# Reshaping a minibinder against a DUF1653 protein

A tryptophan, flanked by alanine and threonine, sits on one of the strands of this binding site. The target was a DUF1653 domain-containing protein from Pseudomonadota, and its partner was a 67-residue minibinder. All structures and outcomes here are model predictions, untested by experiment.

Target: MSHVPEQPHSVKTGERYRHYKGGLYEIICQAIQESDLSPVVVYRPLSGDTHTAWTRPLNVFFEMVQVGERMTQRFTLVDSDS

Starting binder: EEEEEDDDALRRRLARRLGIKKEEIHVRRVRRARDDDDDDDGEVAYLVETKQRVYVLNYRSWEALRR

A model of the two together, with the target as the first chain:
């Protein structure tokens, strides 16, 4: 059983992630949801409405999602130097 | 352009609830992403930055502080 809490996951300000639907996003910060003290991520799109900041639970940010018959990462870290 | 971050009573309540000083609080509006990933229109939430931690308050929590 590999059901470990998602504790190794974290984000750093300025990291870029690609959403499985193609959009590119930049991390603003990691935060704590006040209502239940769970970790959340705050991020913004790098195209389209770049002024809007989004937030979602950290564990959801790193979840695998089903795309067709495959499971893929919702967000995949992108190295901007390469 | 939002005036809510200037509300001293709201900042005092938030500071008390979080155990921090009101002068250390910075607020920015954000949108909550929906679980289905096709959100263009997520609910408003508030990113609250302090020296110790960064919090997100959902709209209901934020409105409760304003009452």

The binder's first strand began paired with target A53 and T55, either side of that tryptophan, W54. Its third strand paired with target I32 and E34, and an acidic loop reached toward target K21, R56 and R74. Each mutant was compared with its parent, the best design so far. Residues belong to the binder unless marked as the target's.

## R31E + D37M + V54L + V56R

This mutant was expected to weaken the complex greatly, and the parent stayed. No reliable binding geometry emerged. D37 had formed salt bridges with target R56 and R74, which methionine cannot make, and V56 had rested against target V40, a plausibly poor home for a charge. Any of the swaps could have been responsible.

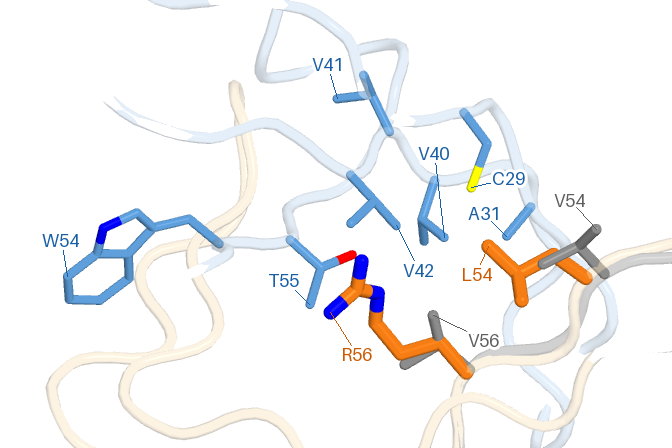
V56R and V54L laid onto the parent's pose near target A31, V40 and V42, with old side chains gray, new ones orange and target residues blue. In every panel, a dashed line is a polar contact in that particular model; the text goes by what most predictions agree on, which may be fewer bonds.

## R32S + R34W + L47Q

Here the predicted binding was about as tight as the parent's, so the swaps were dropped. S32 lost arginine's hydrogen bond to target Q33, W34 found no lasting partner, and polar Q47 only grazed target C29 and V42, where leucine had nestled. New loop contacts with target Y20 and R56 may have compensated.

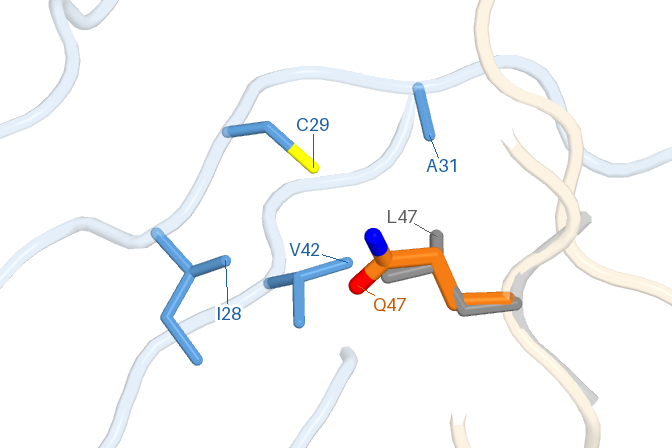
L47Q beside target I28, C29, A31 and V42.

## R32I + A33P + V54K + S61D

Little effect on affinity was expected, and the parent remained. Proline has no amide hydrogen, and P33 gave up the backbone bond to target T55 while touching target W54. D61 put a like charge near target E34. K54 kept its strand pairing and reached target C29, perhaps offsetting these costs.

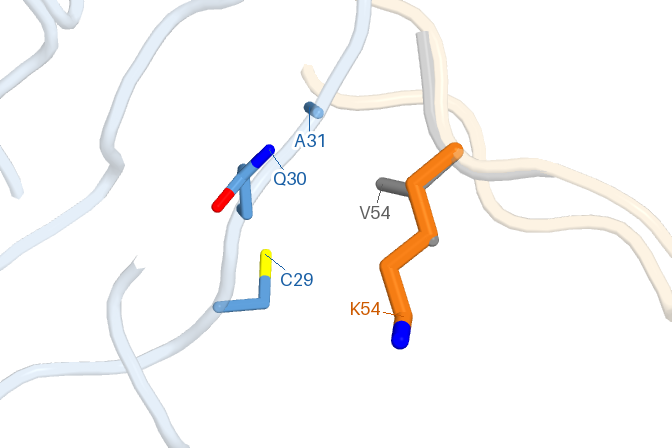
V54K beside target C29, Q30 and A31.

## R31V + D37L + N58Q

The model left the complex essentially unchanged with these swaps, and none was kept. V31 preserved the pairing with target A53 and T55, suggesting that the backbone mattered more than arginine's charge. L37 surrendered the salt bridges to target R56 and R74 at no evident net cost. Q58 merely brushed the target.

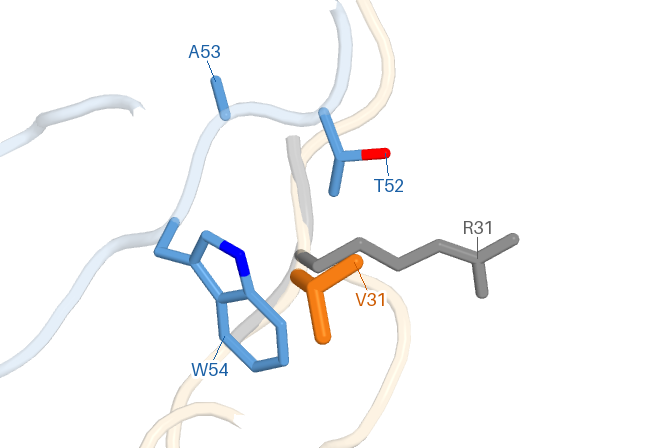
R31V beside target T52, A53 and W54.

## R32I + D37E + D38P + V54H

This combination gave a tighter predicted binder and became the parent. E37 took over the salt bridge to target K21. P38 settled among target H19, Y25 and F75, aromatic rings that suit proline's compact ring, and its backbone bonded to target Y43. Neighboring D39 gained target Y25 and W54, I32 leaned on target T55, and H54 added target C29. The reseated loop may explain the gain, though no swap was isolated.

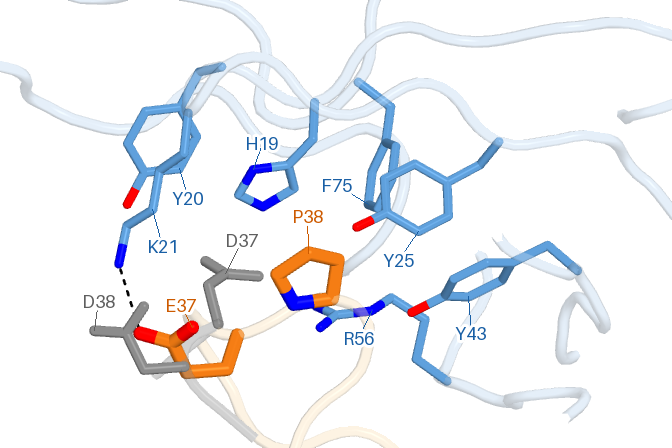
D37E and D38P with target H19, K21, Y25, Y43, R56 and F75.

## I20L + R34P + D36G + P38T

The predicted effect on affinity was negligible, and the parent stood. T38 traded proline's aromatic contacts for a hydrogen bond to target Y25, while D39 let go of target Y25 and W54. P34 and G36 lost backbone bonds to the target, and L20 lay outside the interface. The contacts do not explain why this cost so little.

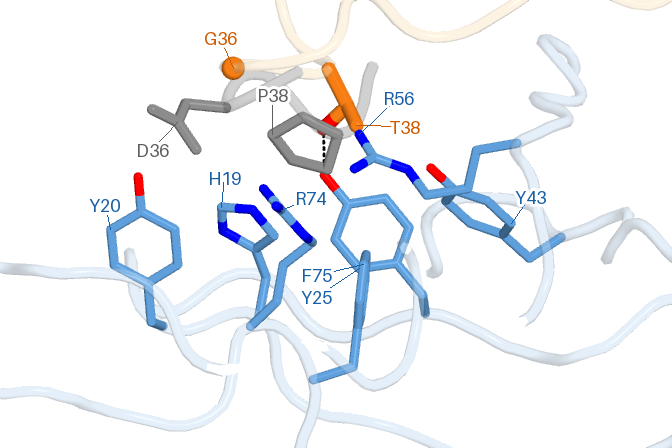
P38T and D36G near target H19, Y25, Y43, R56 and R74.

## I32H + D35W

This pair was expected to leave binding about where it was, and was set aside. H32 touched target T55 as isoleucine had. W35 kept a backbone bond to target R56 but lost the one to target R74. Position 35 had worked through its main chain, which may be why so different a side chain was tolerated.

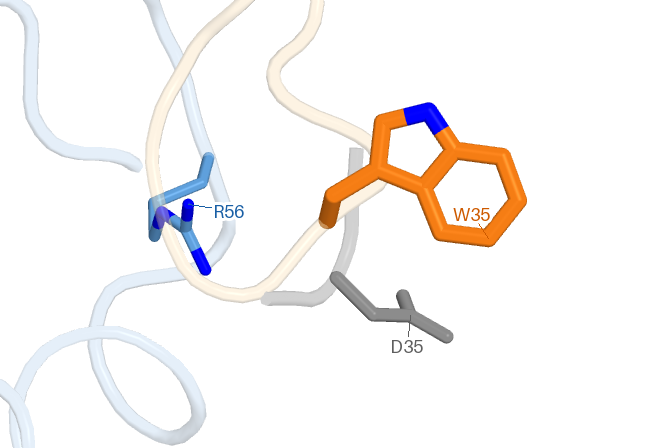
D35W beside target R56.

## E37V + P38K + D41P + Y55L

In the model, this mutant bound about as well as the parent and did not replace it. V37 lost the salt bridge to target K21, and K38 had no stable partner. P41 still skimmed target W54, and L55 still met target I32. D36 picked up target H19 and Y20, so the loop seemed able to find substitute contacts.

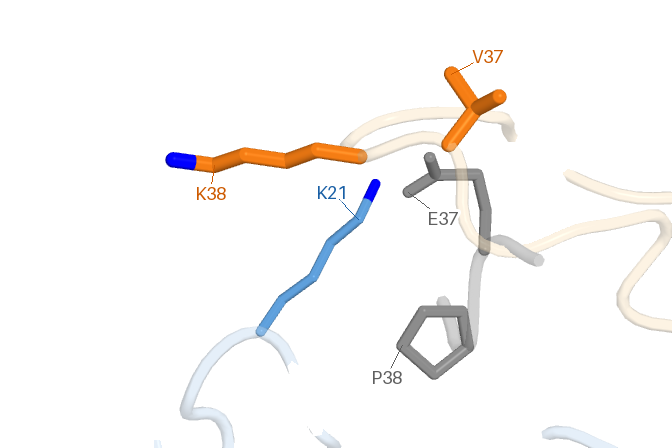
P38K and E37V near target K21, with the parent laid onto the new pose.

## V30A + S61A

No real change in affinity was expected, so the parent carried on. The smaller A30 kept target A53 but no longer reached target T55, and A61 lost serine's hydrogen bond to target E34. Neither lost contact appeared essential.

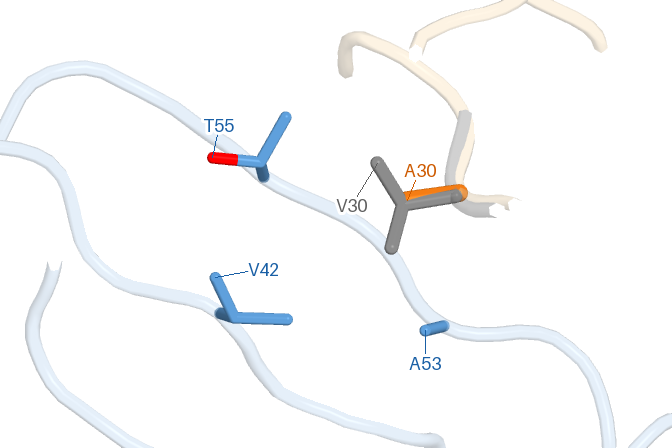
V30A near target V42, A53 and T55.

## V30I + W62Y

These swaps were predicted to strengthen the complex, and both were carried forward. I30 touched target A53 and T55 just as valine had, and its extra carbon may have filled the space better. Position 62 had no steady contact before or after, and R17 lost its salt bridge to target E34. The contacts alone do not say which swap helped.

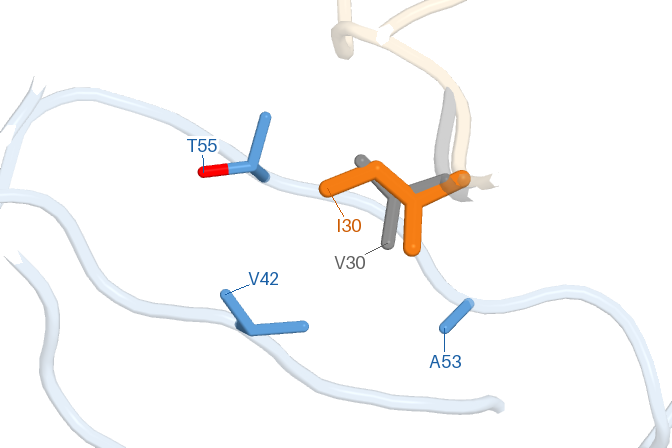
V30I near target V42, A53 and T55.

## P38W + D40Y + H54L + V56H

The result was a far looser predicted binder, and it was discarded. The model could not place it reliably. Tryptophan may have been too big for proline's niche by target H19, Y25 and F75, or histidine too bulky and polar beside target V40. L54 and Y40 could not be cleared of blame either.

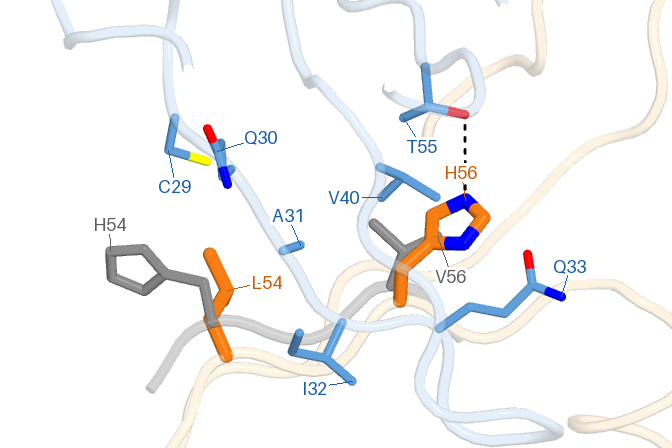
V56H and H54L near target C29, A31, I32 and V40.

## I30Y + E37G + D39E

The expected effect on affinity was strongly detrimental, and the parent stayed. Y30 made only glancing contacts, and adjacent R31 lost target W54 and its backbone bond to target T55, as though the large ring had pried the strands apart. G37 and E39 also lost their hold, including on target K21 and Y25.

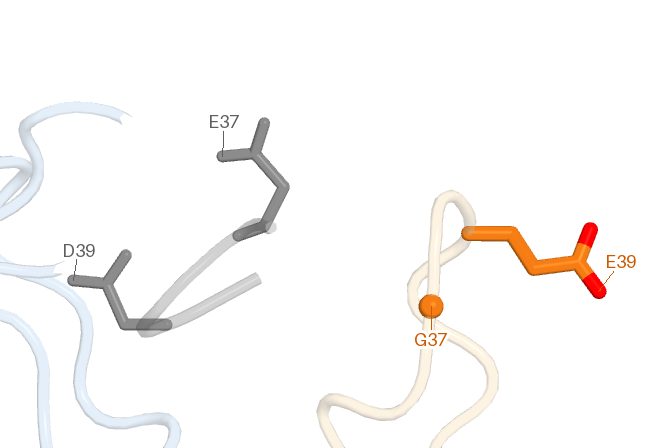
D39E and E37G with the parent laid onto the new pose and no target residue close enough to draw.

## I30V + I32L + H54R + N58Y

This set was predicted to weaken the complex and was not adopted. V30 and R54 kept their predecessors' partners, and Y58 even gained a hydrogen bond to target Q33. L32, however, only grazed target T55. Side chains branched at the beta carbon suit strands, so losing that at position 32, or bulk at 30, may have outweighed the gain.

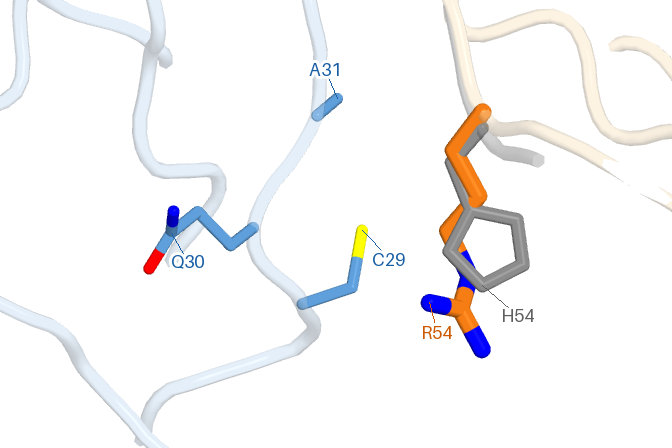
H54R beside target C29, Q30 and A31.

## R28S + I30Y + I32L + H54W

This mutant bound far more loosely in the model and was dropped. S28 lost arginine's hydrogen bond to the backbone of target H51, while W54 on the binder kept histidine's contacts. The first strand slipped, with R31 now pairing with target H51 and A33 with target A53. For a second time, tyrosine at 30 accompanied disrupted pairing, suggesting it was too large.

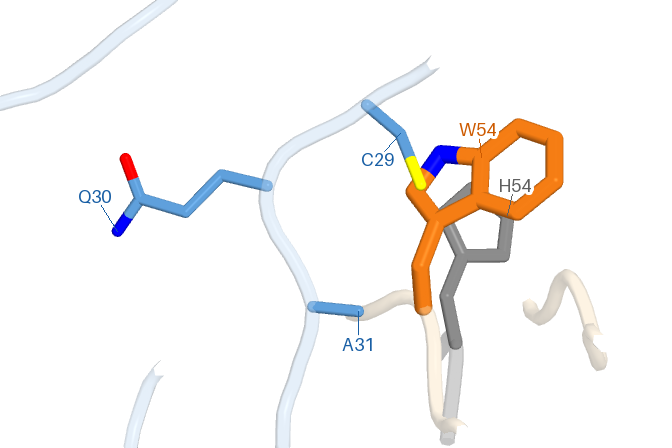
H54W beside target C29, Q30 and A31.

## L10V + R34P + D40K

The predicted effect on affinity was beneficial, making this the new parent. P34 gained a backbone bond to target R56 as D35 lost one. V10 stayed outside the interface, and K40 only skimmed target W54. Proline may have steadied the loop, but R34P had brought no gain in an earlier combination, so the cause remained uncertain.

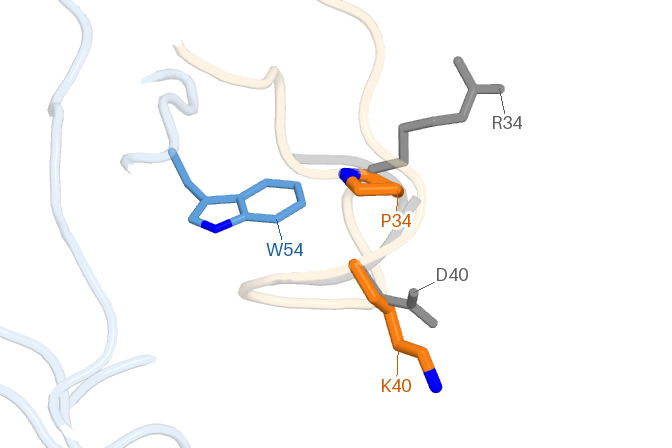
R34P and D40K near target W54.

## R31W + D39E + V56I + S61L

These swaps were expected to weaken the complex severely, and the parent remained. W31 lost target W54 and the backbone bond to target T55, and the longer E39 again failed to hold target Y25. I56 kept its pairing but touched target A31 instead of target V40. L61 replaced a hydrogen bond to target E34 with simple contact. The loosened first strand and loop were plausible causes.

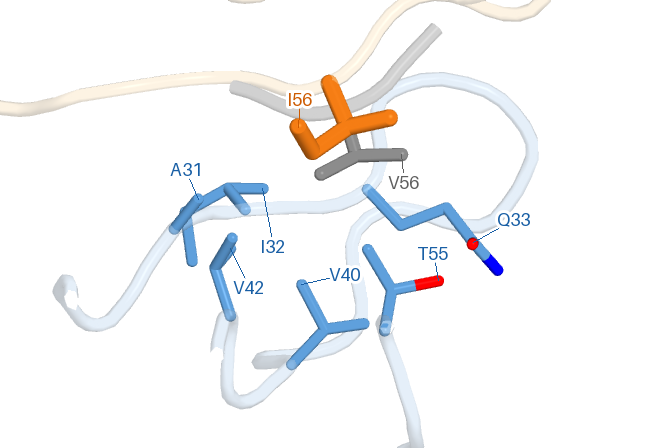
V56I near target A31, I32, V40 and V42.

## D7A + R28M + Y55T

This mutant was a much weaker predicted binder and was rejected. Position 7 had no steady target contact either way, while M28 gained target I28 and T55 on the binder gained target E34. Yet the loop lost bonds to target Y25, Y43 and R56. How the swaps caused this was unclear from the contacts.

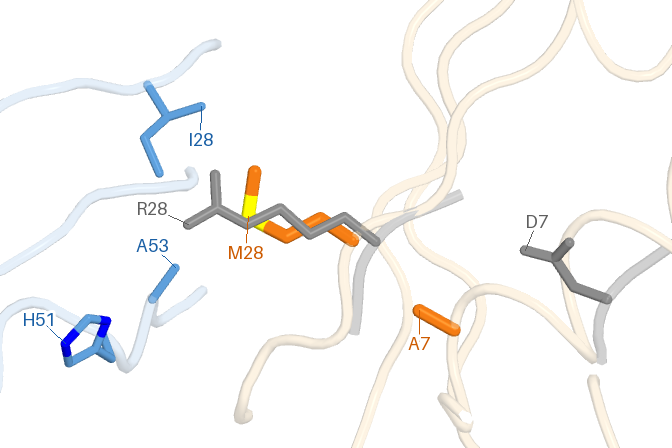
R28M and D7A, with target I28, H51 and A53.

## The final design

The best design carried L10V + V30I + R32I + R34P + D37E + D38P + D40K + V54H + W62Y. It was predicted to bind far better than the start, with a confidently modelled interface.

Final binder: EEEEEDDDAVRRRLARRLGIKKEEIHVRRIRIAPDDEPDKDGEVAYLVETKQRHYVLNYRSYEALRR

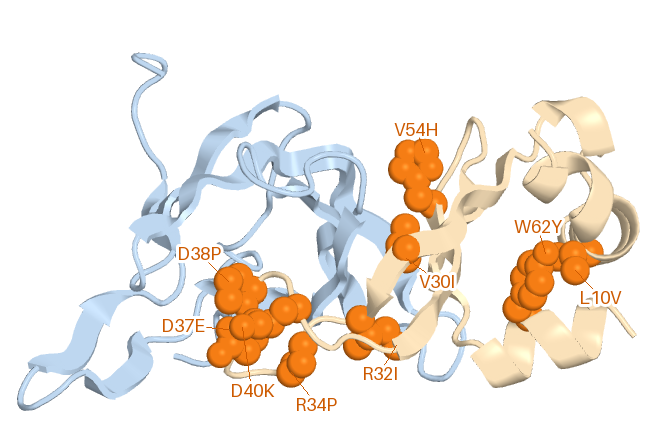
The final complex, with the target pale blue, the binder pale orange and side chains that differ from the start as orange spheres.

## What this target wants

The predictions favored intact strand pairing: binder positions 31 and 33 with target A53 and T55, and 54 and 56 with target I32 and E34. Along the first strand, they favored isoleucine at 30 and 32, with arginine or valine at 31. Position 54 accepted valine, lysine or histidine beside target A31. Valine looked safest at 56, since every mutant replacing it fared far worse, though always alongside other swaps.

In the loop, the favored arrangement placed glutamate at 37 by target K21, proline at 38 among target H19, Y25 and F75, and aspartate at 39 by target Y25 and W54. Positions 37 and 38 did tolerate some alternatives.

The predictions argued against large aromatics at 30, 31 and 38, glutamate at 39 and the loss of R28, although each was only tried in combination. Extra side-chain contacts did not rescue a mutant whose first strand had slipped out of register.